# Substitutions in a minibinder for an SRPBCC domain-containing protein

The target is an SRPBCC domain-containing protein from an unclassified *Aureispira*; the sequence shown may be one domain of it.

Target sequence: MKSCHTQTIINAPISKVWAILTDFDRYPEWNPLVGKVWGTVKEGRIVFAHILPLKNVFPIQIISLKKQQKIVWKGTLLNASIMMGEHYYELKDLGNNQTELQHGERFSGWASQWLNGWMLTKLQDSYKYHNQKLKIIAEQGTL

Starting binder sequence: MKITEEQREALERMRRILIRLLREDTGFSEDERAFMRYLLYITETRLESGEVDEFIFGFAANAVSALDRKSR

Computed backbone of the complex, before any changes:
């Protein structure tokens, strides 16, 4: 299984981090990975998202949307047997107005074998950059 | 990003390979053929625009090379 994973400590309450991550309409203002989102974001629903590094709009299915715990969505290339990416945010309240963010993606399908080491490293760096943008906004003290 | 001359030449070679694989009876499954059509779309749109992201180029190049080897 090919994957990338990042972890970031954000010095803000989990409720604030959650509010930013679930305010999909404002993603274009800060999010370097996901821009505009079209559709109703609810578990099981399919929405369309501008995936900025790929310079294209993709359908994604919301798999999990658990308040102050996790957001999981998946996207497929043609079908899941060819290639599927499962993107996740996982939040943990550390207390003391600190939140742990786990942010990554797991790839499956036979075409995923052609994601090699440098590609996965580049993707992980992009996720780290995303996390720093989120950290800055969350820690400014206002929404 | 503006494609380099090396990338343009590679994309043109990839395009020729994909067209050949799609026209010949090479024993590929319907899913593999659908993926080849997707790769061809990627290749042609990037040649037309003159821009390609390094990630997309690398993925497509790896995939086409592997499919070509499998066909032989």
């Amino acid at each position: 299984m090919k994957s990338c994973h990042t972890q970031t400590i954000i010095n803000a309450p989990i409720s604030k981090v959650w509010a930013i991550l679930t305010d999909f309409d404002r993603y274009p203002e800060w999010n370097p990975l996901v821009g505009k989102v079209w559709g109703t974001v609810k578990e099981g629903r399919i929405v369309f998202a501008h995936i900025l590094p790929l310079k294209n709009v993709f359908p994604i299915q919301i798999i999990s949307l658990k308040k102050q715990q996790k957001i999981v969505w998946k996207g497929t290339l043609l079908n899941a047997s060819i290639m599927m990416g499962e993107h996740y945010y996982e939040l943990k309240d550390l207390g003391n107005n600190q939140t742990e963010l786990q942010h990554g993606e797991r790839f499956s399908g036979w075409a995923s074998q052609w994601l090699n080491g440098w590609m996965l490293t580049k993707l992980q760096d992009s996720y780290k950059y995303h996390n720093q943008k989120l950290k800055i906004i969350a820690e400014q003290g206002t929404l | 990003m503006k494609i380099t001359e090396e990338q343009r030449e590679a994309l043109e070679r990839m395009r020729r390979i994909l067209i050949r694989l799609l026209r010949e009876d090479t024993g590929f499954s319907e899913d593999e053929r659908a993926f080849m059509r997707y790769l061809l779309y990627i290749t042609e749109t990037r040649l037309e625009s003159g821009e390609v992201d390094e990630f997309i180029f690398g993925f497509a190049a790896n995939a086409v090379s592997a499919l070509d080897r499998k066909s032989r």

Every structure and every binding outcome below is computed by a model, not measured at the bench.

## Leucine in place of Phe59

Leucine in place of Phe59, within the binding region of the binder, is predicted to disfavor binding to the target strongly. Phe59 sits on the binder's third helix, and in the template its ring packs against the target's Met83, Ala111, Trp114, Leu115 and Met119. With leucine, the model no longer settles on a placement it trusts, so there are no new contacts to read. Leucine is also greasy but has no aromatic ring, so the pocket probably needs the ring's breadth. The template stays as it was.

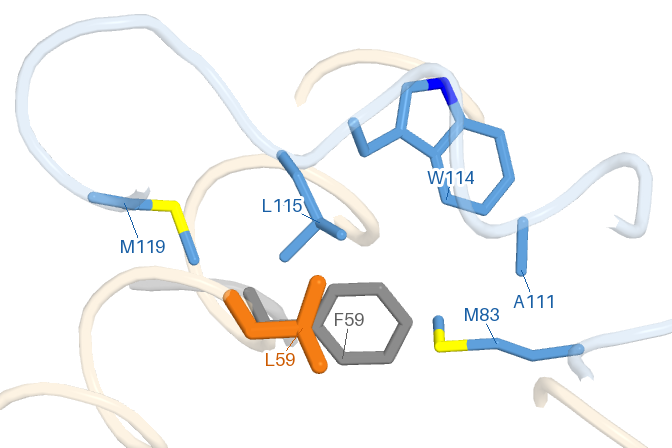
Close-up of leucine in place of Phe59, with the old side chain gray, the new one orange and the target's Met83, Ala111, Trp114, Leu115 and Met119 blue. These views use one predicted model apiece and draw its polar contacts as dashes; the text goes by what most predictions agree on, which may be fewer bonds.

## Tyrosine in place of Asn62

The predicted consequence of tyrosine in place of Asn62 is weakened binding. Asn62, also on the third helix, does two jobs in the template: its side chain hydrogen-bonds to the backbone of the target's Trp114, and it packs against that same residue. The tyrosine candidate has no reliable modelled pose. Tyrosine is much bulkier than asparagine and lacks its amide group, so it likely fits poorly here and cannot replace the original hydrogen bond in kind. The template is unchanged.

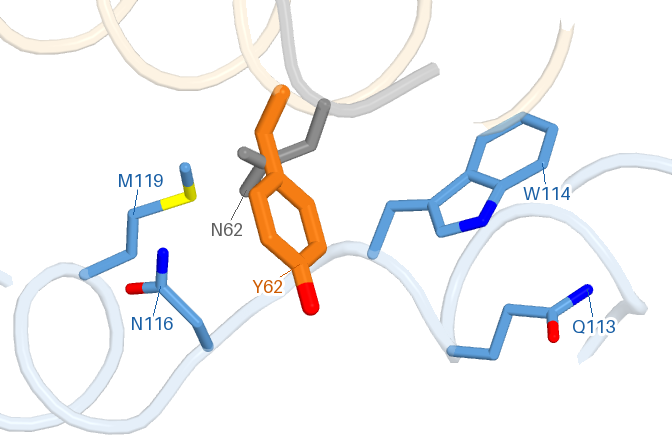
Close-up of tyrosine in place of Asn62, with the target's Gln113, Trp114, Asn116 and Met119.

## Isoleucine in place of Phe55

Introduced into the binder, isoleucine in place of Phe55 gives a predicted affinity that is greatly improved. Phe55, on the third helix, packs against the target's Leu115 and Met119. Isoleucine keeps Met119, gives up Leu115, and picks up Lys122 and Leu123. Elsewhere, the binder's Glu51 gains a salt bridge with the target's Lys55. A smaller, still greasy side chain may simply suit this patch better than a ring, though the new salt bridge could contribute too. This candidate becomes the template, so position 55 is now isoleucine.

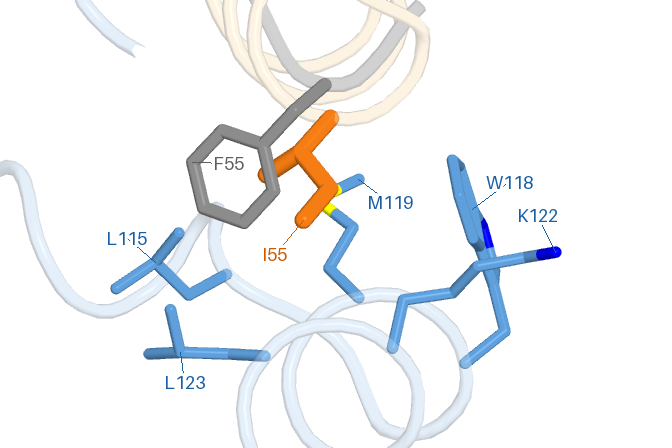
Close-up of isoleucine in place of Phe55, with the target's Leu115, Trp118, Met119, Lys122 and Leu123.

## Tyrosine in place of Phe35 and tyrosine in place of Ala63

When you put tyrosine in place of both Phe35 and Ala63 into the binder, predicted affinity for the target falls sharply. Phe35, on the second helix, packs against the target's Leu77, Ile82, Trp110, Ala111 and Trp114. Ala63, on the third helix, rests against Trp114. The pair leaves the model without a dependable pose. Tyrosine brings a polar hydroxyl to the first position and a great deal of bulk to the second; either could be to blame, and this candidate cannot separate them. The template stands.

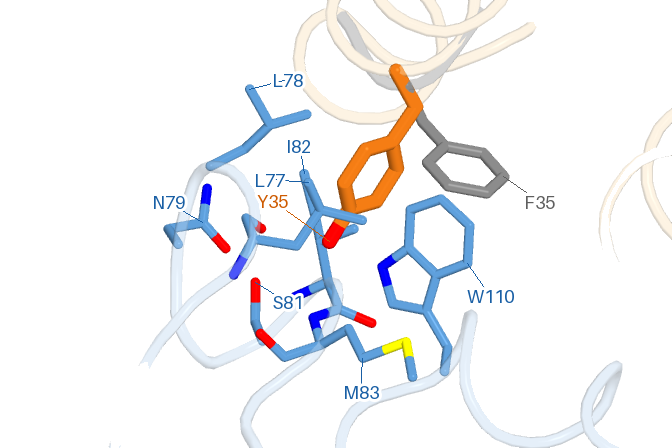
Close-up of tyrosine in place of Phe35, laid onto the earlier design's pose, with the target's Leu77, Leu78, Asn79, Ser81, Ile82, Met83 and Trp110.

## Isoleucine in place of Phe59

Isoleucine in place of Phe59, within the binding region of the binder, is predicted to disfavor binding to the target by a wide margin. In the current template, Phe59 packs against the target's Met83, Ala111, Trp114 and Leu115. Isoleucine yields no placement worth trusting. As with leucine here, the substitution keeps the grease and loses the aromatic ring, which again suggests that the ring itself matters. The template remains in place.

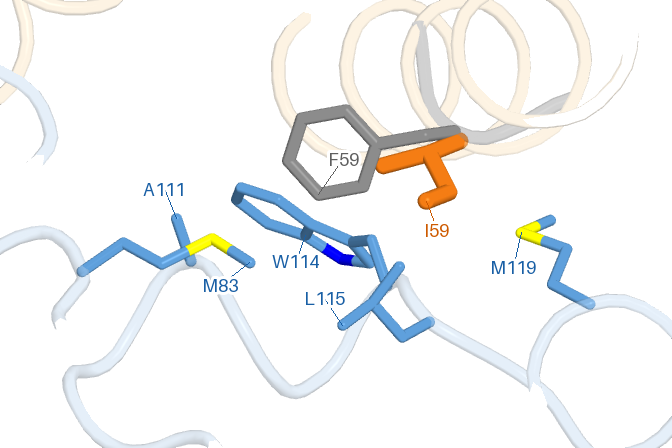
Close-up of isoleucine in place of Phe59, laid onto the earlier design's pose, with the target's Met83, Ala111, Trp114, Leu115 and Met119.

## Leucine in place of Ala63

The predicted consequence of leucine in place of Ala63 is severely weakened binding. Ala63's small methyl group lies against the target's Trp114. With leucine, the modelled complex loses its confident arrangement. Leucine is no less greasy than alanine, only larger, so the likely problem is a lack of room beside the tryptophan. The template does not change.

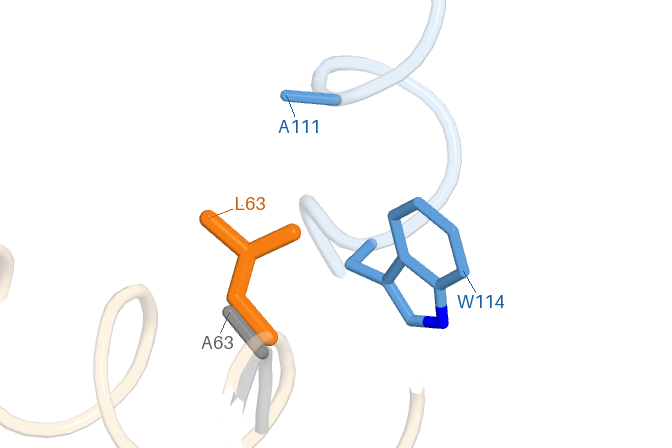
Close-up of leucine in place of Ala63, with the target's Ala111 and Trp114.

## Arginine in place of Ile55

Introduced into the binder, arginine in place of Ile55 gives a predicted affinity that is badly compromised. Ile55 packs against the target's Met119, Lys122 and Leu123. Arginine leaves no pose the model stands behind. It is long and positively charged, and it would sit among two greasy residues and a lysine that is itself positive, so poor burial and charge repulsion are both plausible reasons. The template keeps its isoleucine.

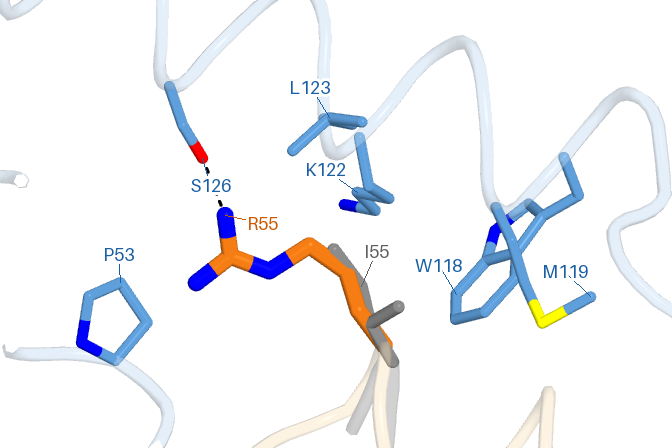
Close-up of arginine in place of Ile55, with the target's Pro53, Trp118, Met119, Lys122, Leu123 and Ser126.

## Valine in place of Asp31 and tyrosine in place of Phe35

When you put valine in place of Asp31 and tyrosine in place of Phe35 into the binder, predicted affinity for the target drops steeply. Asp31, on the second helix, hydrogen-bonds to the target's Asn79 and Ser81 and packs against Ile82. Phe35 packs against Leu77, Ile82, Trp110, Ala111 and Trp114. No trustworthy pose survives the pair. Valine cannot make side-chain hydrogen bonds, which may cost the Asp31 contacts, but the tyrosine is a suspect too, and the two are not separated. The template is kept.

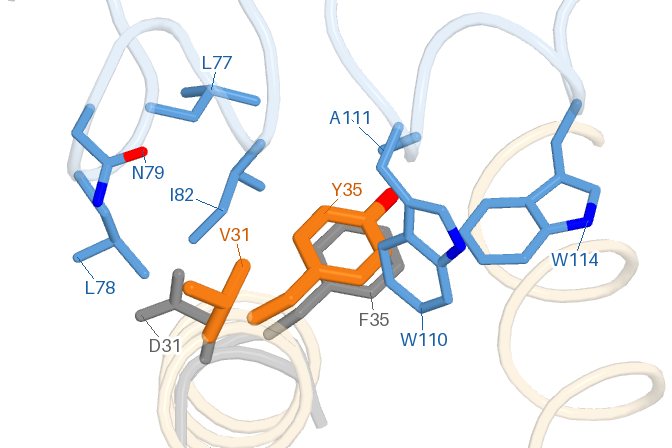
Close-up of tyrosine in place of Phe35 and valine in place of Asp31, with the target's Leu77, Leu78, Asn79, Ile82, Trp110, Ala111 and Trp114.

## Alanine in place of Ile55

Alanine in place of Ile55, within the binding region of the binder, is predicted to disfavor binding to the target heavily. Ile55 covers the target's Met119, Lys122 and Leu123. Alanine is greasy but much shorter, and the model finds no convincing placement for the candidate. The inference is that this patch needs a side chain with enough reach to fill it. The template carries on as before.

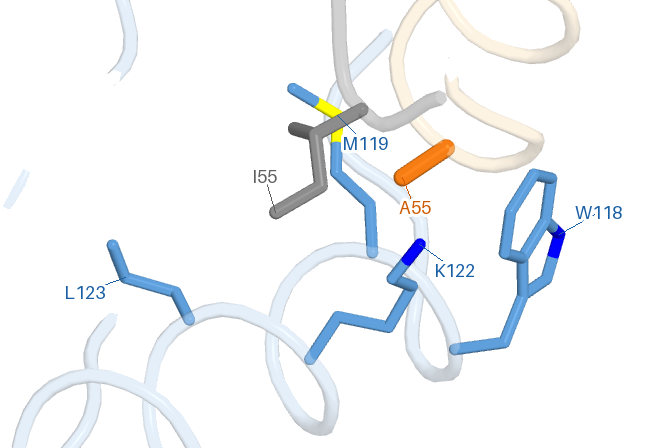
Close-up of alanine in place of Ile55, with the target's Trp118, Met119, Lys122 and Leu123.

## Methionine in place of Ala63

The predicted consequence of methionine in place of Ala63 is, once more, much weakened binding. Alanine's only partner here is the target's Trp114. Methionine is slim and flexible, yet the modelled pose is still lost. Since it is greasy like leucine and also larger than alanine, size remains the simplest explanation. The template is untouched.

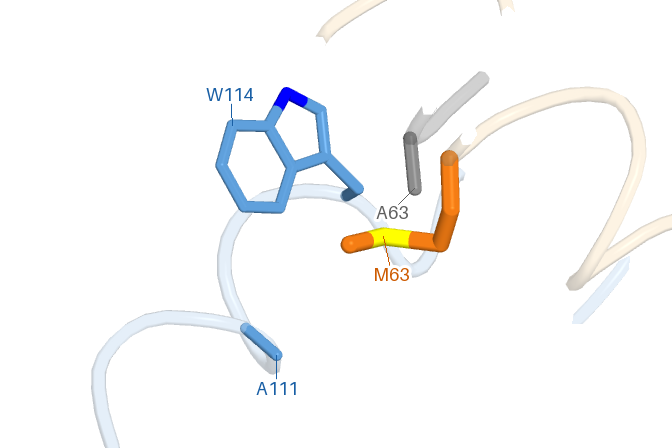
Close-up of methionine in place of Ala63, with the target's Ala111 and Trp114.

## Lysine in place of Met1 and phenylalanine in place of Tyr38

Introduced into the binder, lysine in place of Met1 together with phenylalanine in place of Tyr38 gives a predicted affinity that is conserved. Met1 lies in a loop with no steady contact to the target, and lysine makes none either. Tyr38, on the second helix, packs against the target's Leu77, and phenylalanine does the same. The two rings differ only by a hydroxyl, which probably does little here. With no clear gain, the template stays.

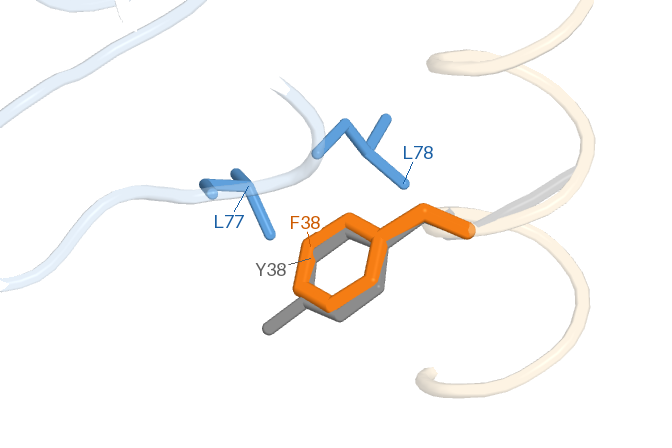
Close-up of phenylalanine in place of Tyr38, with the target's Leu77 and Leu78.

## Asparagine in place of Phe59

When you put asparagine in place of Phe59 into the binder, predicted affinity for the target falls a long way. The ring's partners are the target's Met83, Ala111, Trp114 and Leu115, a mostly greasy set. Asparagine is small and polar, has no ring, and gives no pose to rely on. It likely cannot pay for its burial there. The template holds its phenylalanine.

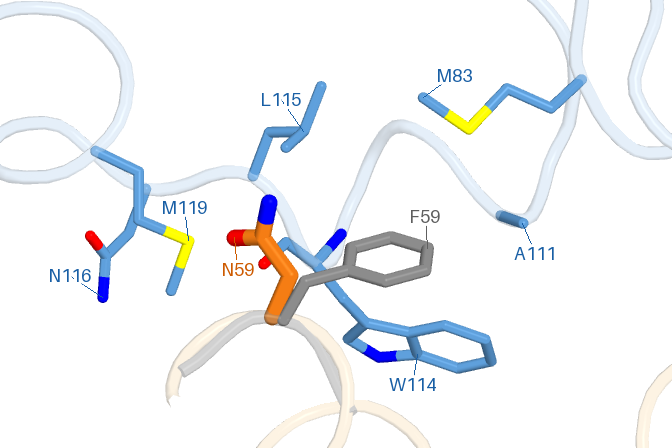
Close-up of asparagine in place of Phe59, laid onto the earlier design's pose, with the target's Met83, Ala111, Trp114, Leu115, Asn116 and Met119.

## Aspartate in place of Glu54 and serine in place of Ala66

Aspartate in place of Glu54 and serine in place of Ala66, within the binding region of the binder, are together predicted to favor binding to the target. Both sit on the third helix. Glu54 packs against the target's Trp118 and Lys122 and forms a salt bridge with Lys122; the shorter aspartate keeps the salt bridge and the Trp118 contact. Ala66 only packs against Trp114, whereas Ser66 also hydrogen-bonds to it. That added bond may help, but the pair came together, so neither earns sole credit. This candidate becomes the template, with Asp54 and Ser66 carried forward.

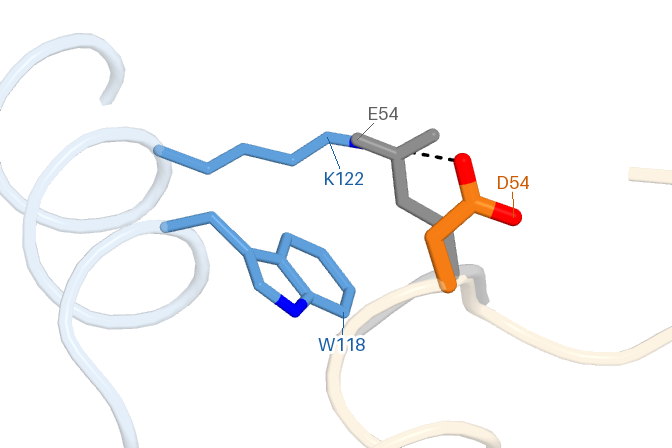
Close-up of aspartate in place of Glu54, with the target's Trp118 and Lys122.

## Valine in place of Phe35

The predicted consequence of valine in place of Phe35 is preserved binding. Phe35 packs against the target's Leu77, Ile82, Trp110, Ala111 and Trp114. Valine holds on to Ile82, Trp110 and Trp114, gains Leu78, and loses Leu77 and Ala111; the binder's Asp31 also loses its hydrogen bond to Ser81. A smaller greasy side chain apparently suffices here. The template, with Phe35, remains.

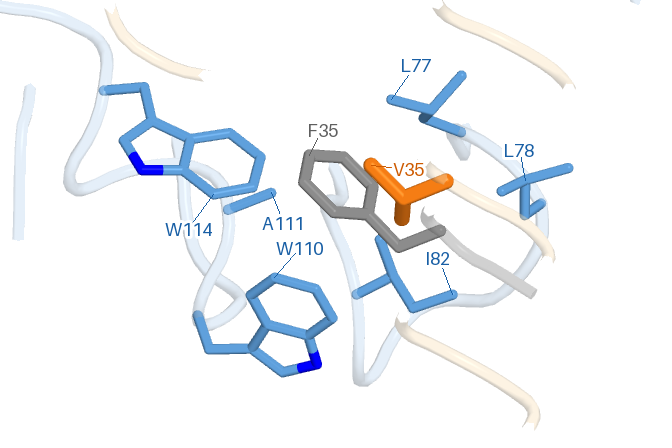
Close-up of valine in place of Phe35, with the target's Leu77, Leu78, Ile82, Trp110, Ala111 and Trp114.

## Arginine in place of Ala63

Introduced into the binder, arginine in place of Ala63 gives a predicted affinity that is deeply compromised. Alanine sits snugly against the target's Trp114; arginine, long and charged, leaves the model with no pose it can vouch for. Like the other substitutions at this position, it is far larger than alanine, which fits the idea of a tight space. The template is retained.

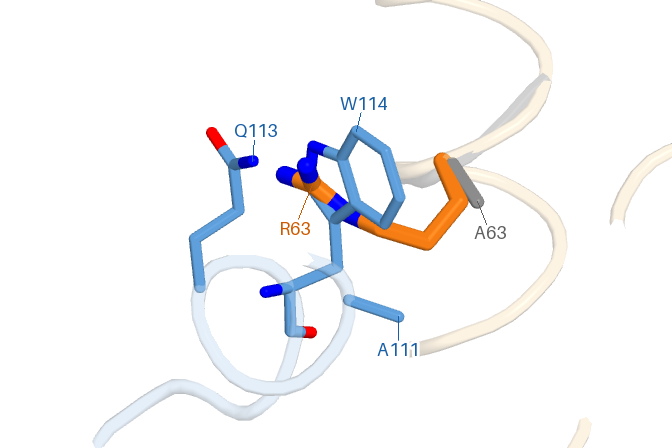
Close-up of arginine in place of Ala63, laid onto the earlier design's pose, with the target's Ala111, Gln113 and Trp114.

## Phenylalanine in place of Tyr38 and glutamate in place of Arg46

When you put phenylalanine in place of Tyr38 and glutamate in place of Arg46 into the binder, predicted affinity for the target holds. Phe38 packs against the target's Leu77 just as Tyr38 does. Arg46, on the second helix, only grazes Leu54, and glutamate makes no steady contact. Ser66 also loses its hydrogen bond to Trp114, without a visible penalty overall. Arg46 is probably too peripheral to matter much. The template stays put.

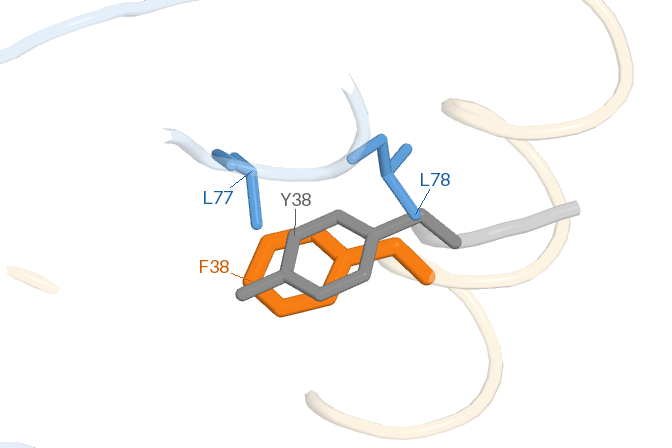
Close-up of phenylalanine in place of Tyr38, with the target's Leu77 and Leu78.

## Phenylalanine in place of Ile55

Phenylalanine in place of Ile55, within the binding region of the binder, is predicted to disfavor binding to the target. This restores the starting residue in the improved template. Ile55 packs against the target's Met119, Lys122 and Leu123; the phenylalanine trades Lys122 for Leu115, while Phe35 gains Leu78. The number of contacts hardly explains the loss, but the larger ring may fit this patch less well. The template keeps Ile55.

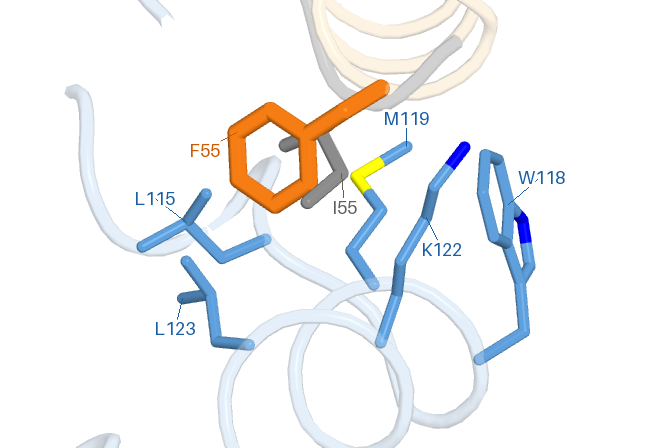
Close-up of phenylalanine in place of Ile55, with the target's Leu115, Trp118, Met119, Lys122 and Leu123.

## Valine in place of Arg46 and glutamate in place of Ser66

The predicted consequence of valine in place of Arg46 and glutamate in place of Ser66 is drastically weakened binding. Arg46's faint touch on the target's Leu54 disappears. Ser66 both packs against and hydrogen-bonds to Trp114; glutamate keeps only the packing, and the binder's Asn62 stops packing there as well. A larger, charged side chain beside a tryptophan is a likely culprit, though the pair is not separated. The template is unaltered.

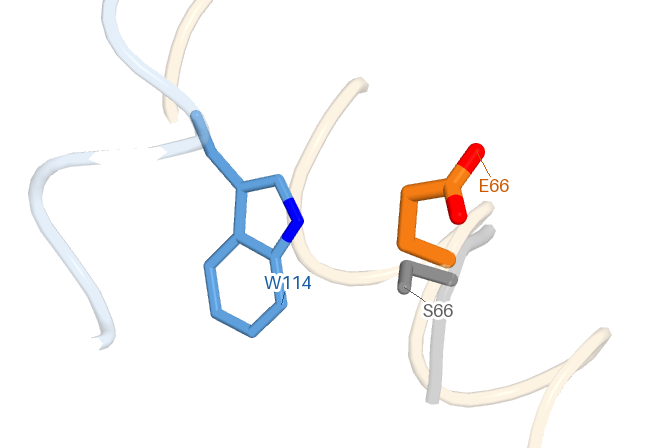
Close-up of glutamate in place of Ser66, with the target's Trp114.

## Isoleucine in place of Ala34

Introduced into the binder, isoleucine in place of Ala34 gives a predicted affinity that is compromised. Ala34, on the second helix, hardly meets the target's Leu78, while isoleucine packs against it firmly. Phe35 and Tyr38 gain Leu78 too, and Phe35 lets go of Leu77. More greasy contact would normally look helpful, so the contacts do not explain this result. The template survives as the overall best.

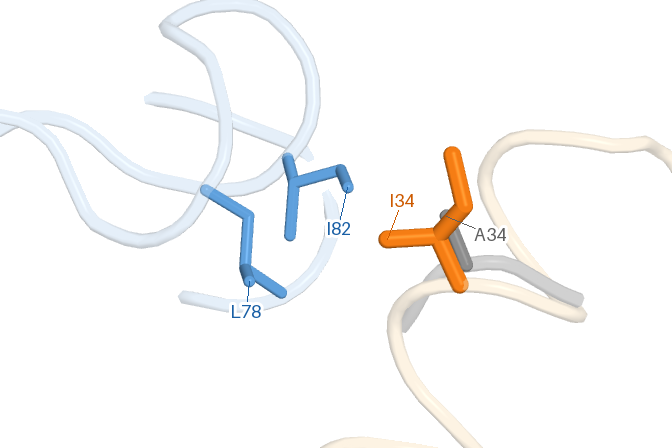
Close-up of isoleucine in place of Ala34, with the target's Leu78 and Ile82.

## The final design

The best design differs from the start by aspartate at 54, isoleucine at 55 and serine at 66, and is predicted to bind far better, with a confident modelled interface.

Final binder sequence: MKITEEQREALERMRRILIRLLREDTGFSEDERAFMRYLLYITETRLESGEVDDIIFGFAANAVSSLDRKSR

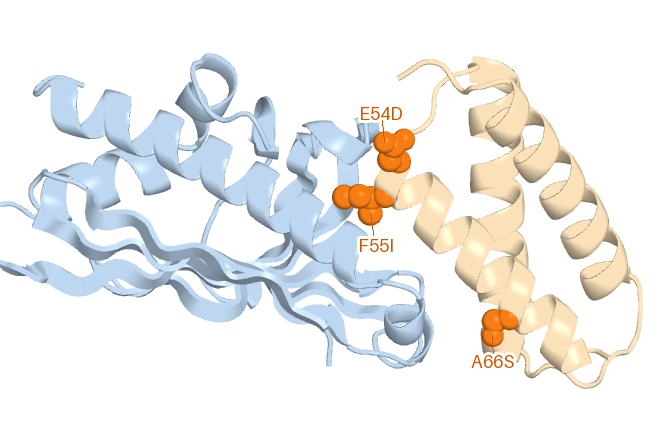
The whole final complex, with the target pale blue, the binder pale orange, and the side chains that differ from the start as orange spheres.

## What this target wants from a binder

The predictions favor a third helix that fits closely around the target's Trp114. Position 59 wants phenylalanine: leucine, isoleucine and asparagine all fail there. Position 63 wants alanine, since every larger side chain tried is predicted to be costly, although tyrosine was tested only alongside another substitution. Position 62 favors asparagine, with its hydrogen bond to Trp114's backbone, over tyrosine.

Position 55 faces Met119, Lys122 and Leu123 and wants a mid-sized greasy side chain. Isoleucine outdoes phenylalanine in both templates where they are compared, while alanine and arginine do much worse. Next to it, an acid at 54 can pair with Lys122. Aspartate and Ser66 improved the prediction only as a pair, so their separate worth is open; glutamate at 66 is best avoided, with the caution that it, too, was tested in company.

On the second helix, position 35 accepts phenylalanine or valine. Tyrosine there appears only in failing pairs, so it is suspect rather than proven harmful. Asp31 offers hydrogen bonds to Asn79 and Ser81, and its replacement by valine is similarly unresolved. Position 38 needs a ring no more polar than phenylalanine's, as far as was tested, and position 34 is better left as alanine. In short, the predictions favor greasy side chains matched in size to their pockets, acids near the target's lysines, and no extra bulk against Trp114.